# Fitting an antibody to an acidic, helical surface

An acidic protein surface poses a problem of compensation. Carboxylates are well hydrated, so a binder that covers them must replace the lost water with hydrogen bonds or opposite charges, while also fitting any nonpolar side chains nearby. The site on this target, a DUF4298 domain-containing protein from Lactobacillales, mixed acids, amides and aromatic rings across helices and loops.

Target sequence: MESEARIQAMENHADRVAALLTDFSKSLEAYAKSQAAVNKLSDYYGSEEWYRDFEVSNQGVLPSDLKCGVLSEDQVYNLLTDNYELAIRMLEIATQVIQNY

Starting antibody Fv: VH: EVQLQESGPSLVKPSQTLSLTCSVTGDSVTSNFRSWIRKFPGNKLEYMGYINKRGGTLYHPSLKSRISITRDTSKNQYYLQLNSVTTEDTATYYCARSTKDYWGQGTSVTVSS VL: DIVLTQSPATLSVTPGDSVSLSCRASQSVGSYLHWYQQKSHESPRLLIKYASTSMSGIPSRFSGSGSGTDFTLSINSVETEDFGMYFCQQSNSRLTTFGGGTKLEIK

The predicted pose of the binder on its target:
């Protein structure tokens, strides 16, 4: 009876952990694959091509409905810094997991 | 720690040029875009424009004929100049690095005779 | 220009009430919509980025939702420190723009 409740609680924890590990593994793989796109954005932001595209967008020759957020002050900057901060958080969590193992 | 501090006159007469300075510490003024934003007495925010890492600028269309944003890398400062001010330019002016998390404290400017 | 229209202009509430603030964009901004809080005599503070991602240190009573043109900031159980101005901001165009703001005030 006390053992039954304890076993059930531990089984619930095990099921939650197994599901979370499965879901996180999928997201982690997608995240790893996305780093190529992150690198392309990093290479573009502040490049000669970026400044050229910035000047062209000022000339009014681009379609009016063309999405140009990557030419904004901080869209790409914020994506890159958000990615870096997430990487730091992943290191913090990974460190805790390893230290408790 | 990154800090931005606005400075300049609190009172400017109509038709004169408003000149403000943003002093940057903990960061290089060329390491990022640098912007000016103002808040009108009615609590409306207006993004005035920015200077990018290479010195290129983008200005709000309503200000384009009157605004200039420049910088001095040796002093680690950047500047706002707004020509031909009117009472409609009375506002609190902020310098910012990223709208995400680095704003100055703001400086109140009144345009009045 | 992408125009952001916030409604209502003013919300008068009692601490403990739950509220929703609206931001509507004149054209799609995807998820590039951010929410700021500005208290009296302070600089704006980023609360929510990318429509729904809370910044570190923001109380869990704040949440954001929406995409495209319709966005909502929700505050569950308003506290006295929450009174002030709330702005949405879009970063999906070359020139970022702010909404007109919603004032959250004590009833």
């Amino acid at each position: 009876m006390e053992s039954e409740a304890r076993i059930q609680a531990m089984e619930n924890h095990a099921d939650r952990v197994a599901a979370l590990l499965t879901d996180f593994s999928k997201s982690l793989e997608a995240y790893a694959k996305s780093q190529a796109a992150v690198n392309k954005l990093s290479d573009y932001y502040g490049s000669e091509e970026w400044y050229r595209d910035f000047e062209v967008s000022n000339q009014g020759v681009l379609p009016s409905d063309l999405k140009c957020g990557v030419l904004s002050e901080d869209q790409v900057y914020n994506l890159l810094t958000d990615n870096y901060e997430l990487a730091i958080r992943m290191l913090e969590i990974a460190t805790q997991v390893i230290q408790n193992y | 720690e990154v800090q931005l501090q606005e400075s300049g006159p609190s009172l400017v007469k109509p038709s004169q040029t408003l000149s403000l300075t943003c002093s940057v510490t903990g960061d290089s003024v060329t390491s990022n875009f640098r912007s000016w934003i103002r808040k009108f007495p009615g609590n409306k925010l207006e993004y005035m424009g920015y200077i990018n890492k290479r010195g290129g600028t983008l200005y709000h269309p309503s200000l384009k004929s009157r605004i200039s944003i420049t910088r001095d890398t040796s002093k680690n400062q950047y500047y706002l100049q707004l020509n031909s001010v009117t009472t409609e330019d009375t506002a609190t002016y902020y310098c910012a690095r990223s709208t995400k998390d680095y704003w100055g404290q703001g400086t109140s400017v009144t345009v009045s005779s | 220009d992408i125009v952001l229209t916030q409604s209502p202009a003013t919300l008068s509430v009692t601490p403990g009430d739950s509220v929703s603030l609206s931001c509507r964009a004149s054209q799609s901004v995807g998820s590039y919509l951010h929410w700021y809080q500005q208290k009296s005599h302070e600089s704006p503070r980023l609360l929510i980025k990318y429509a729904s991602t809370s910044m570190s240190g923001i109380p869990s009573r704040f949440s954001g939702s929406g995409s495209g043109t319709d966005f909502t900031l929700s505050i569950n159980s308003v506290e006295t420190e929450d009174f002030g101005m709330y702005f949405c901001q879009q970063s999906n165009s070359r020139l970022t723009t702010f909404g007109g703001g919603t004032k959250l005030e004590i009833k």

All structures and binding outcomes here were computed, and none was tested by experiment. Numbering runs sequentially along each chain and follows no antibody scheme. Binder residues are labelled heavy or light, and all others belong to the target. Each variant was built on the current lead, the best design up to that point, and judged against it.

## The charged and aromatic edges of the site

Heavy Asn32Phe/Arg54Trp with light Arg94Leu produced far looser predicted binding than the starting design. Heavy Asn32 had rested against target Tyr77, and heavy Arg54 had paired with Glu48 while leaning on Tyr51. Light Arg94 had hydrogen-bonded to Ser57 and Asn58 and lain against Cys68 and Leu71. The hydrophobic replacements could not reproduce arginine's charge, but the variant had no reliable placement on the target, and no single swap could be blamed.

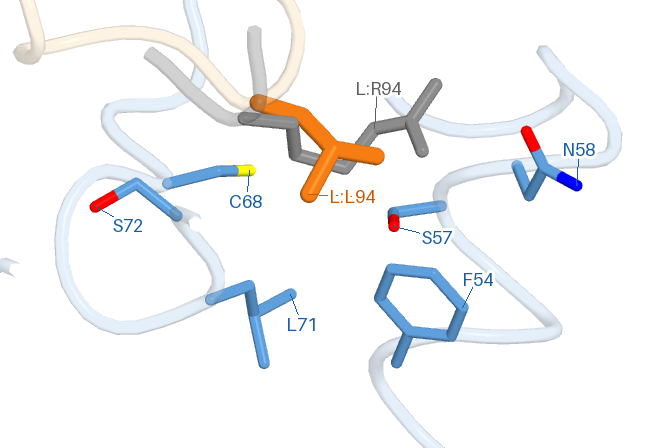
Light Arg94Leu is shown near target Ser57, Asn58 and Leu71, with the old side chain gray, the new one orange and target residues blue. Dashes in these pictures mark polar contacts in a single prediction; the description keeps to bonds found in a majority of the models.

The predicted effect of heavy Lys100Gly on binding was a large reduction. This CDR-H3 lysine had formed salt bridges with target Asp82 and Glu85. No trustworthy complex emerged, but glycine has neither charge nor reach, which suggested that these acids needed a positive partner.

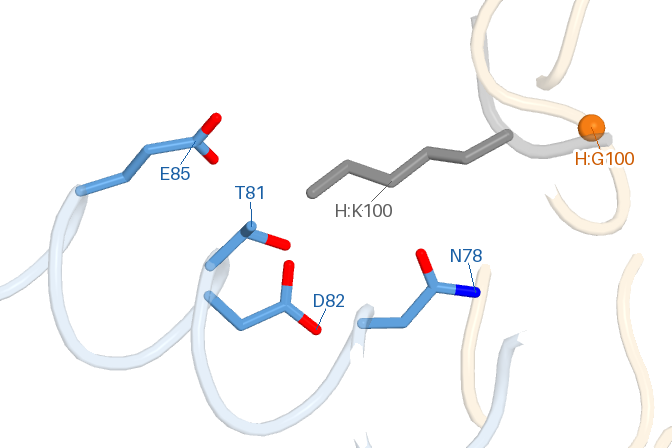
Heavy Lys100Gly is laid onto the earlier pose beside target Asp82 and Glu85.

The binder with heavy Arg54Tyr was expected to bind far less avidly than the current lead, still the starting design. In CDR-H2, tyrosine could in principle lie against target Tyr51, but it could not replace the salt bridge to Glu48. Lost charge pairing was a plausible cause, although the variant's bound position was uncertain.

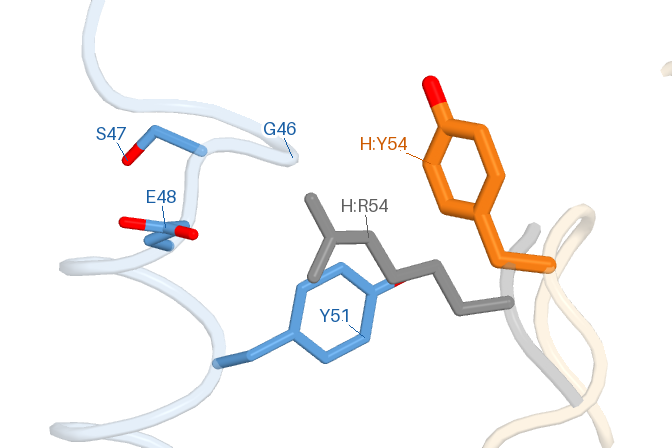
Heavy Arg54Tyr appears with target Glu48 and Tyr51.

Computed affinity following heavy Ser98Tyr with light Tyr50Trp/Ser93Leu turned out much lower. Heavy Ser98 had only grazed target Glu73, Asp74 and Asn78, and light Ser93 had skimmed the loop around Gly69. Light Tyr50, in CDR-L2, had covered Leu79 and hydrogen-bonded to Asp82. Every swap added bulk, so crowding was possible, but there was no dependable structure to confirm it.

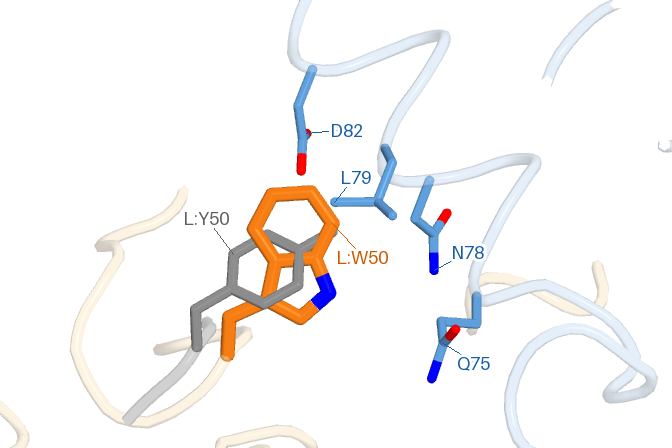
Light Tyr50Trp is laid onto the earlier pose near target Leu79 and Asp82.

## The central loop around target Glu73 and Asp74

Heavy Gly56Gln with light Ser91Asn produced far tighter predicted binding, and this variant became the current lead. Heavy Gly56 had made no lasting contact, whereas glutamine reached target Phe54. In CDR-L3, light Asn91 kept the serine's backbone hydrogen bond to Gln75, settled against that residue and added a hydrogen bond to Asp74. Nearby, light Asn92 gained a bond to Gln75, while heavy Tyr50 lost its bond to the Leu71 backbone. The longer amides probably filled gaps while remaining polar enough for this surface, though their separate contributions were unresolved.

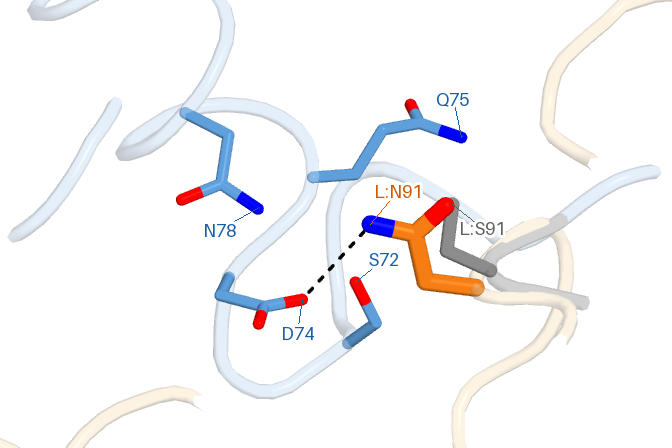
Light Ser91Asn is drawn with target Asp74 and Gln75.

The modelled effect of heavy Phe33His with light Asn91Ser was a reduction in binding. In CDR-H1, heavy Phe33 had nestled against target Tyr45, Trp50 and Glu73, and the smaller, more polar histidine no longer reached Trp50. Restoring light Ser91 removed the bond to Asp74. Either loss could have mattered.

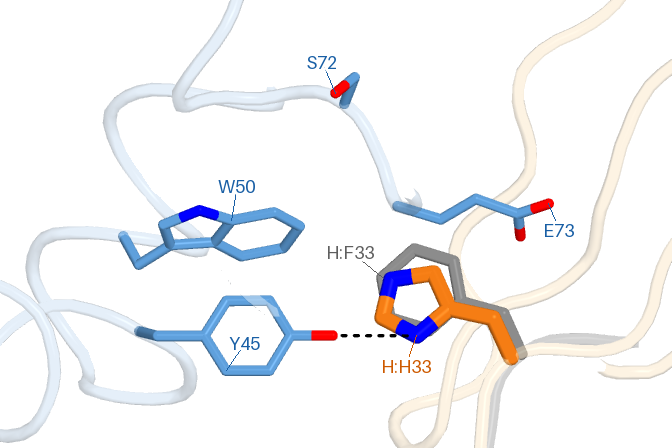
Heavy Phe33His is shown among target Tyr45, Trp50 and Glu73.

The binder with heavy Phe33His and light Asn91Ser/Asn92Tyr was predicted to bind less avidly than the current lead. Here the histidine bonded to the target Glu73 backbone but left both Tyr45 and Trp50. Light Tyr92 lay against Lys67 and preserved the backbone pairing with Gly69, yet gave up the asparagine's bond to Gln75. The added ring did not rescue the accompanying swaps.

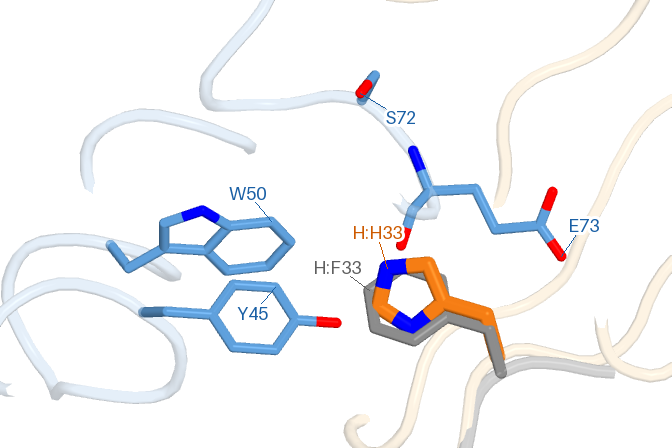
Heavy Phe33His appears beside target Glu73, Tyr45 and Trp50.

Predicted affinity following heavy Phe33Leu with light Tyr32Arg turned out far lower. The leucine found no stable contact, and the CDR-L1 arginine merely rested on target Gln75, as the tyrosine had, without forming a salt bridge. Despite some gains elsewhere, heavy Tyr47 lost its bond to Glu73 and heavy Gln56 left Phe54. Extra positive charge alone was evidently no guarantee on this acidic surface.

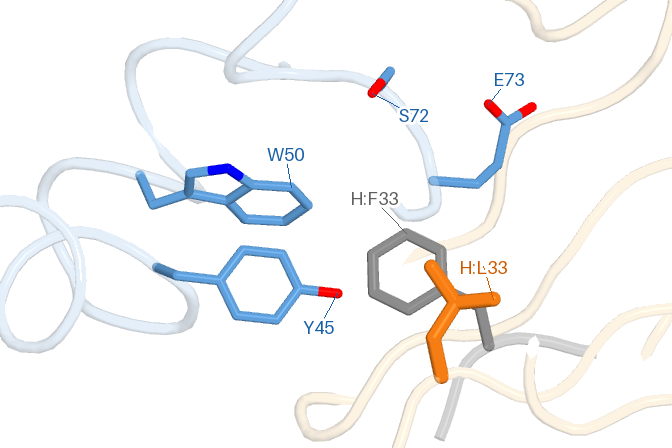
Heavy Phe33Leu is drawn with target Tyr45, Trp50 and Glu73.

Heavy Phe33Leu/Lys100Asn with light Asn91Ser gave much looser computed binding than the current lead. The leucine touched only target Glu73, heavy Asn100 stayed against Asn78 without the salt bridge to Asp82, and light Ser91 lacked the bond to Asp74. Heavy Tyr47 also released Glu73. Stripping partners from several acids at once probably contributed to the large drop.

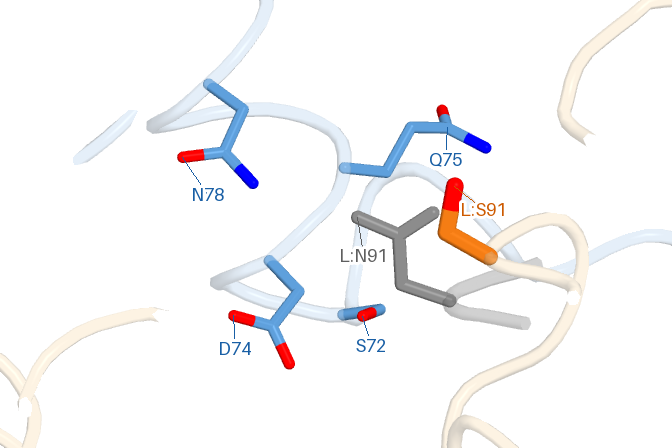
Light Asn91Ser is shown near target Asp74 and Gln75.

## The helix bearing target Tyr77 and Asp82

The effect of heavy Arg97Tyr with light Lys49Tyr/Arg94Thr was a predicted reduction in binding. Heavy Arg97 had hydrogen-bonded to target Tyr77, while its replacement only brushed Glu73. Light Lys49, a framework residue, had formed a salt bridge with Asp82, which the tyrosine hardly reached. Light Thr94 kept a bond to Ser57 and met Phe54, but lost Asn58. Each swap removed a positive charge, which may have weakened attraction to the site as a whole.

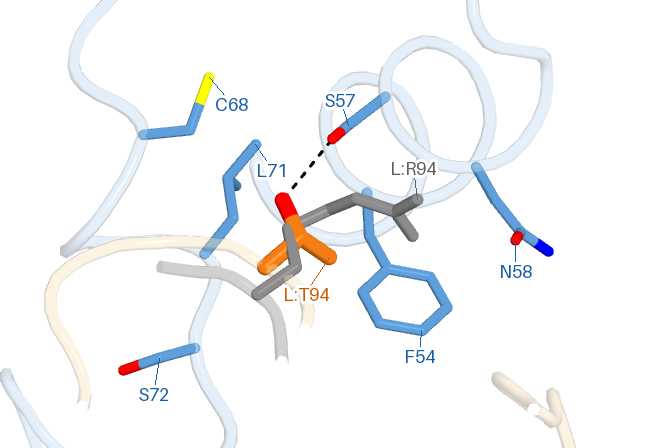
Light Arg94Thr appears with target Phe54, Ser57, Asn58 and Leu71.

The binder with heavy Lys100Arg was expected to bind more avidly, and it became the current lead. Like the lysine, the arginine lay along target Asn78 and formed a salt bridge with Asp82. Elsewhere, light Asn92 picked up contact with Lys67. The unchanged local contacts did not explain the gain, although arginine's broad, flat guanidinium group may have met the carboxylate with better geometry.

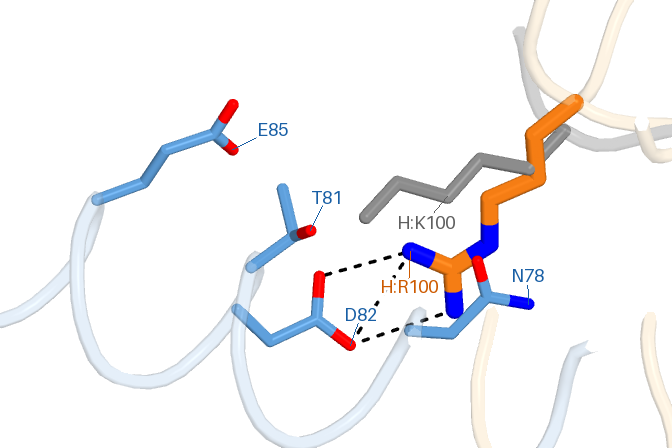
Heavy Lys100Arg is drawn beside target Asn78, Asp82 and Glu85.

## The heavy-chain loops and their light-chain neighbours

Modelled affinity following heavy Phe33Asn turned out lower. The asparagine hydrogen-bonded to target Tyr45 and engaged Tyr77, but abandoned the ring's contacts with Trp50 and Glu73. The changes spread into CDR-H2, where heavy Arg54 lost Glu48 and Tyr51, and heavy Tyr50 left Phe54. The binder seemed to have shifted, at a cost that the new bonds did not repay.

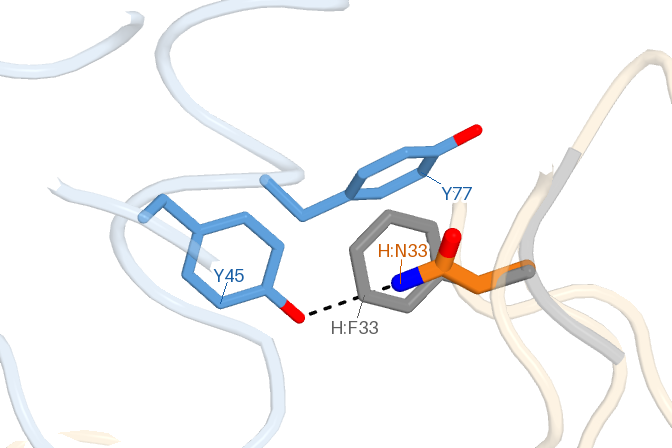
Heavy Phe33Asn is shown with target Tyr45 and Tyr77, the old binder laid onto the new pose.

Heavy Ser98Ile, compared with the current lead, produced looser predicted binding. By this stage the serine was hydrogen-bonding to target Asp74. Isoleucine kept the backbone bond to Glu73 and pressed against both acids, but its side chain had no donor to offer. Covering a carboxylate while removing its partner was a likely cost in this setting, and light Asn92 also lost its bond to Gln75.

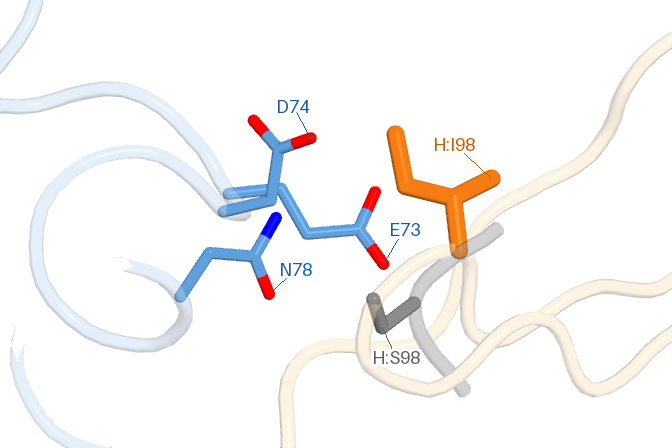
Heavy Ser98Ile appears next to target Glu73 and Asp74.

The computed effect of heavy Leu58Tyr/Arg100Tyr with light Lys49His was a large reduction in binding. Heavy Tyr58 made fuller contact with target Phe54 than the leucine had. However, heavy Tyr100 and light His49 each offered Asp82 a hydrogen bond where there had been a salt bridge. Although the swaps were not separated, the result again suggested that this acid preferred charged partners.

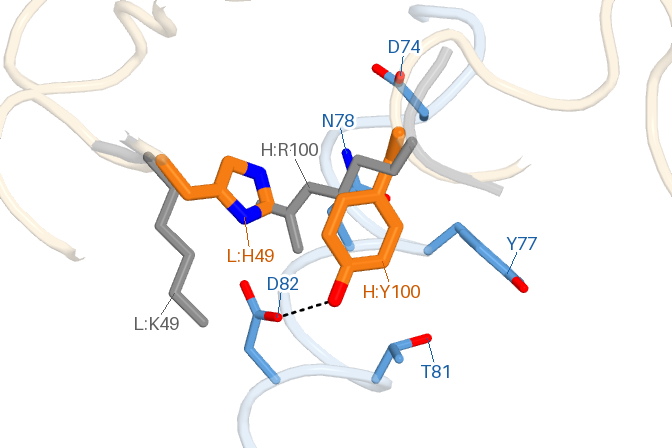
Heavy Arg100Tyr and light Lys49His are drawn around target Asn78 and Asp82.

The binder with heavy Phe33Tyr and light Tyr32Pro was predicted to hold the target less avidly than the current lead. The new tyrosine left target Tyr45 and Trp50, touched Tyr77 and hydrogen-bonded to Asp74, while light Asn91 lost its own bond to that acid. The proline scarcely reached Gln75, and light Tyr50 came away from Leu79. The variant appeared to have exchanged one Asp74 partner for another while sacrificing light-chain packing.

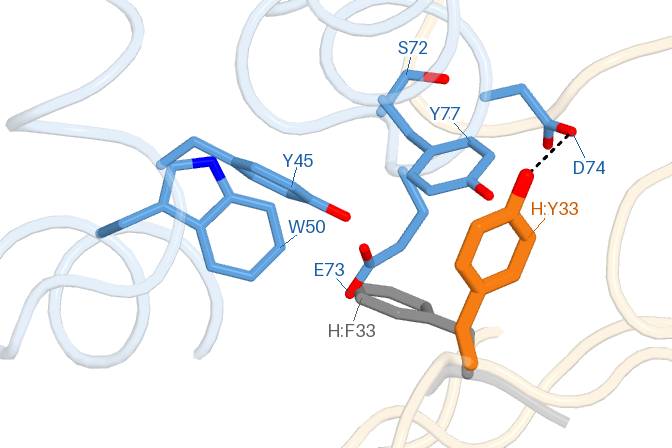
Heavy Phe33Tyr is shown among target Tyr45, Trp50, Asp74 and Tyr77.

Predicted affinity following heavy Asn52Trp came out lower. In the current lead, the asparagine only skimmed target Trp50, Tyr51 and Phe54. Tryptophan reached Tyr45 and Gly46 instead, while light Lys49 sat less closely against Asp82. These contacts gave no clear explanation, though the large ring may have been hard to accommodate.

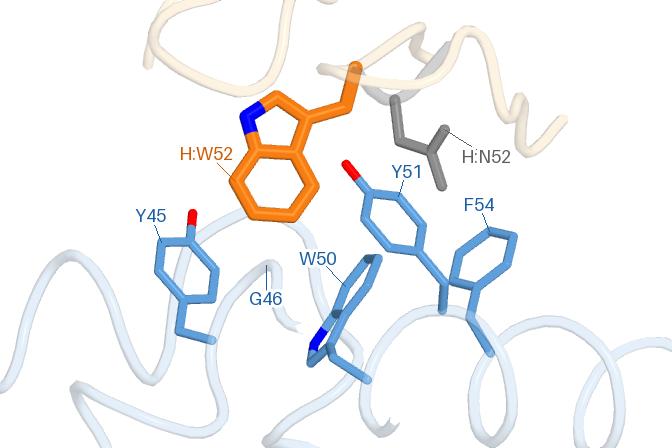
Heavy Asn52Trp appears with target Tyr45, Gly46, Trp50 and Tyr51.

Heavy Phe33Asn/Ser98Leu with light Ser93Asp produced tighter predicted binding and became the current lead. Heavy Asn33 traded the ring's packing for hydrogen bonds to target Tyr45 and the Glu73 backbone. Heavy Leu98 lost the serine's bond to Asp74 but lay against both Glu73 and Asp74, keeping its backbone bond to the former. Light Asp93, like the serine, only grazed the target. Heavy Ser35 and heavy Tyr50 gained bonds to Glu73 and the Leu71 backbone, respectively, while light Asn92 lost its bond to Gln75.

Heavy Phe33Asn alone had lowered predicted affinity, as had isoleucine at heavy position 98. Leucine branches farther from the backbone than isoleucine and may have fitted better, especially with the phenylalanine gone, but the gain could be assigned only to the combination.

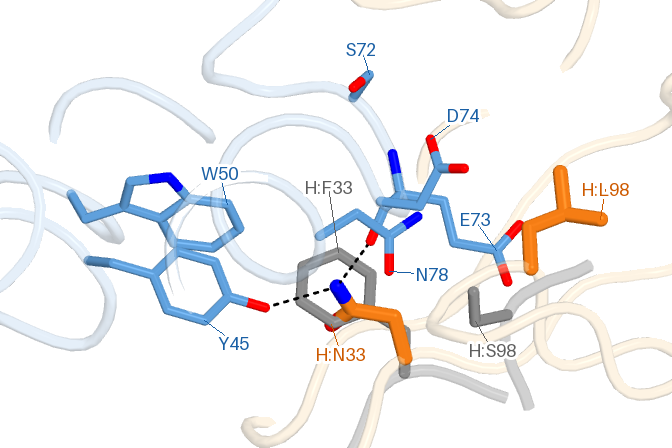
Heavy Phe33Asn/Ser98Leu is drawn with target Tyr45, Glu73 and Asp74.

The predicted effect of heavy Thr99Ser was roughly neutral, and the swap was not carried forward. Threonine had touched target Asp74 and Tyr77, whereas serine kept only Tyr77. The threonine's extra methyl group apparently contributed little.

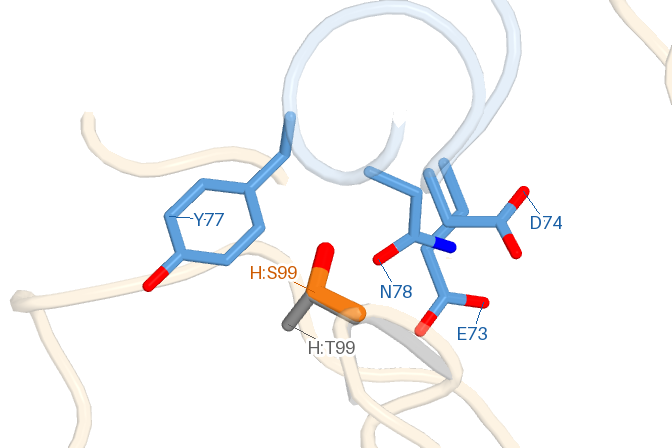
Heavy Thr99Ser is shown beside target Asp74 and Tyr77.

## The interface as a whole

The best design carried heavy Phe33Asn/Gly56Gln/Ser98Leu/Lys100Arg and light Ser91Asn/Ser93Asp. Its interface was modelled with confidence, and its predicted binding was far better than that of the starting design.

Final antibody Fv: VH: EVQLQESGPSLVKPSQTLSLTCSVTGDSVTSNNRSWIRKFPGNKLEYMGYINKRGQTLYHPSLKSRISITRDTSKNQYYLQLNSVTTEDTATYYCARLTRDYWGQGTSVTVSS VL: DIVLTQSPATLSVTPGDSVSLSCRASQSVGSYLHWYQQKSHESPRLLIKYASTSMSGIPSRFSGSGSGTDFTLSINSVETEDFGMYFCQQNNDRLTTFGGGTKLEIK

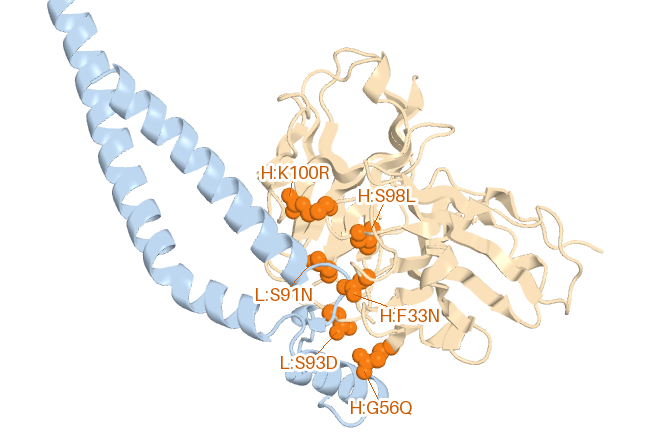
The whole final complex is shown with the target pale blue, the binder pale orange and the side chains that differ from the start as orange spheres.

The predictions favored positive charge placed directly against the target's outer acids. Heavy Arg54 met Glu48, light Lys49 met Asp82, and heavy position 100 met Asp82 and Glu85, with arginine preferred over lysine. Toward the centre, they favored neutral hydrogen-bonding groups, with heavy Ser35 and heavy Tyr47 at Glu73, and light Asn91 at Asp74 and Gln75. Around these, heavy Tyr50 and heavy Gln56 covered Phe54, light Tyr50 covered Leu79, and the long side chain of light Arg94 reached Ser57 and Asn58.

Heavy positions 33 and 98 were best considered together: the favored designs held either phenylalanine with serine, or asparagine with leucine alongside light Asp93. The predictions disfavored removing the charged partners of Glu48 or Asp82, placing tryptophan at heavy position 52, and every combination that returned light Asn91 to serine. No variant that introduced a new aromatic side chain improved predicted binding, so on this target they favored well-placed charges and hydrogen bonds over added rings.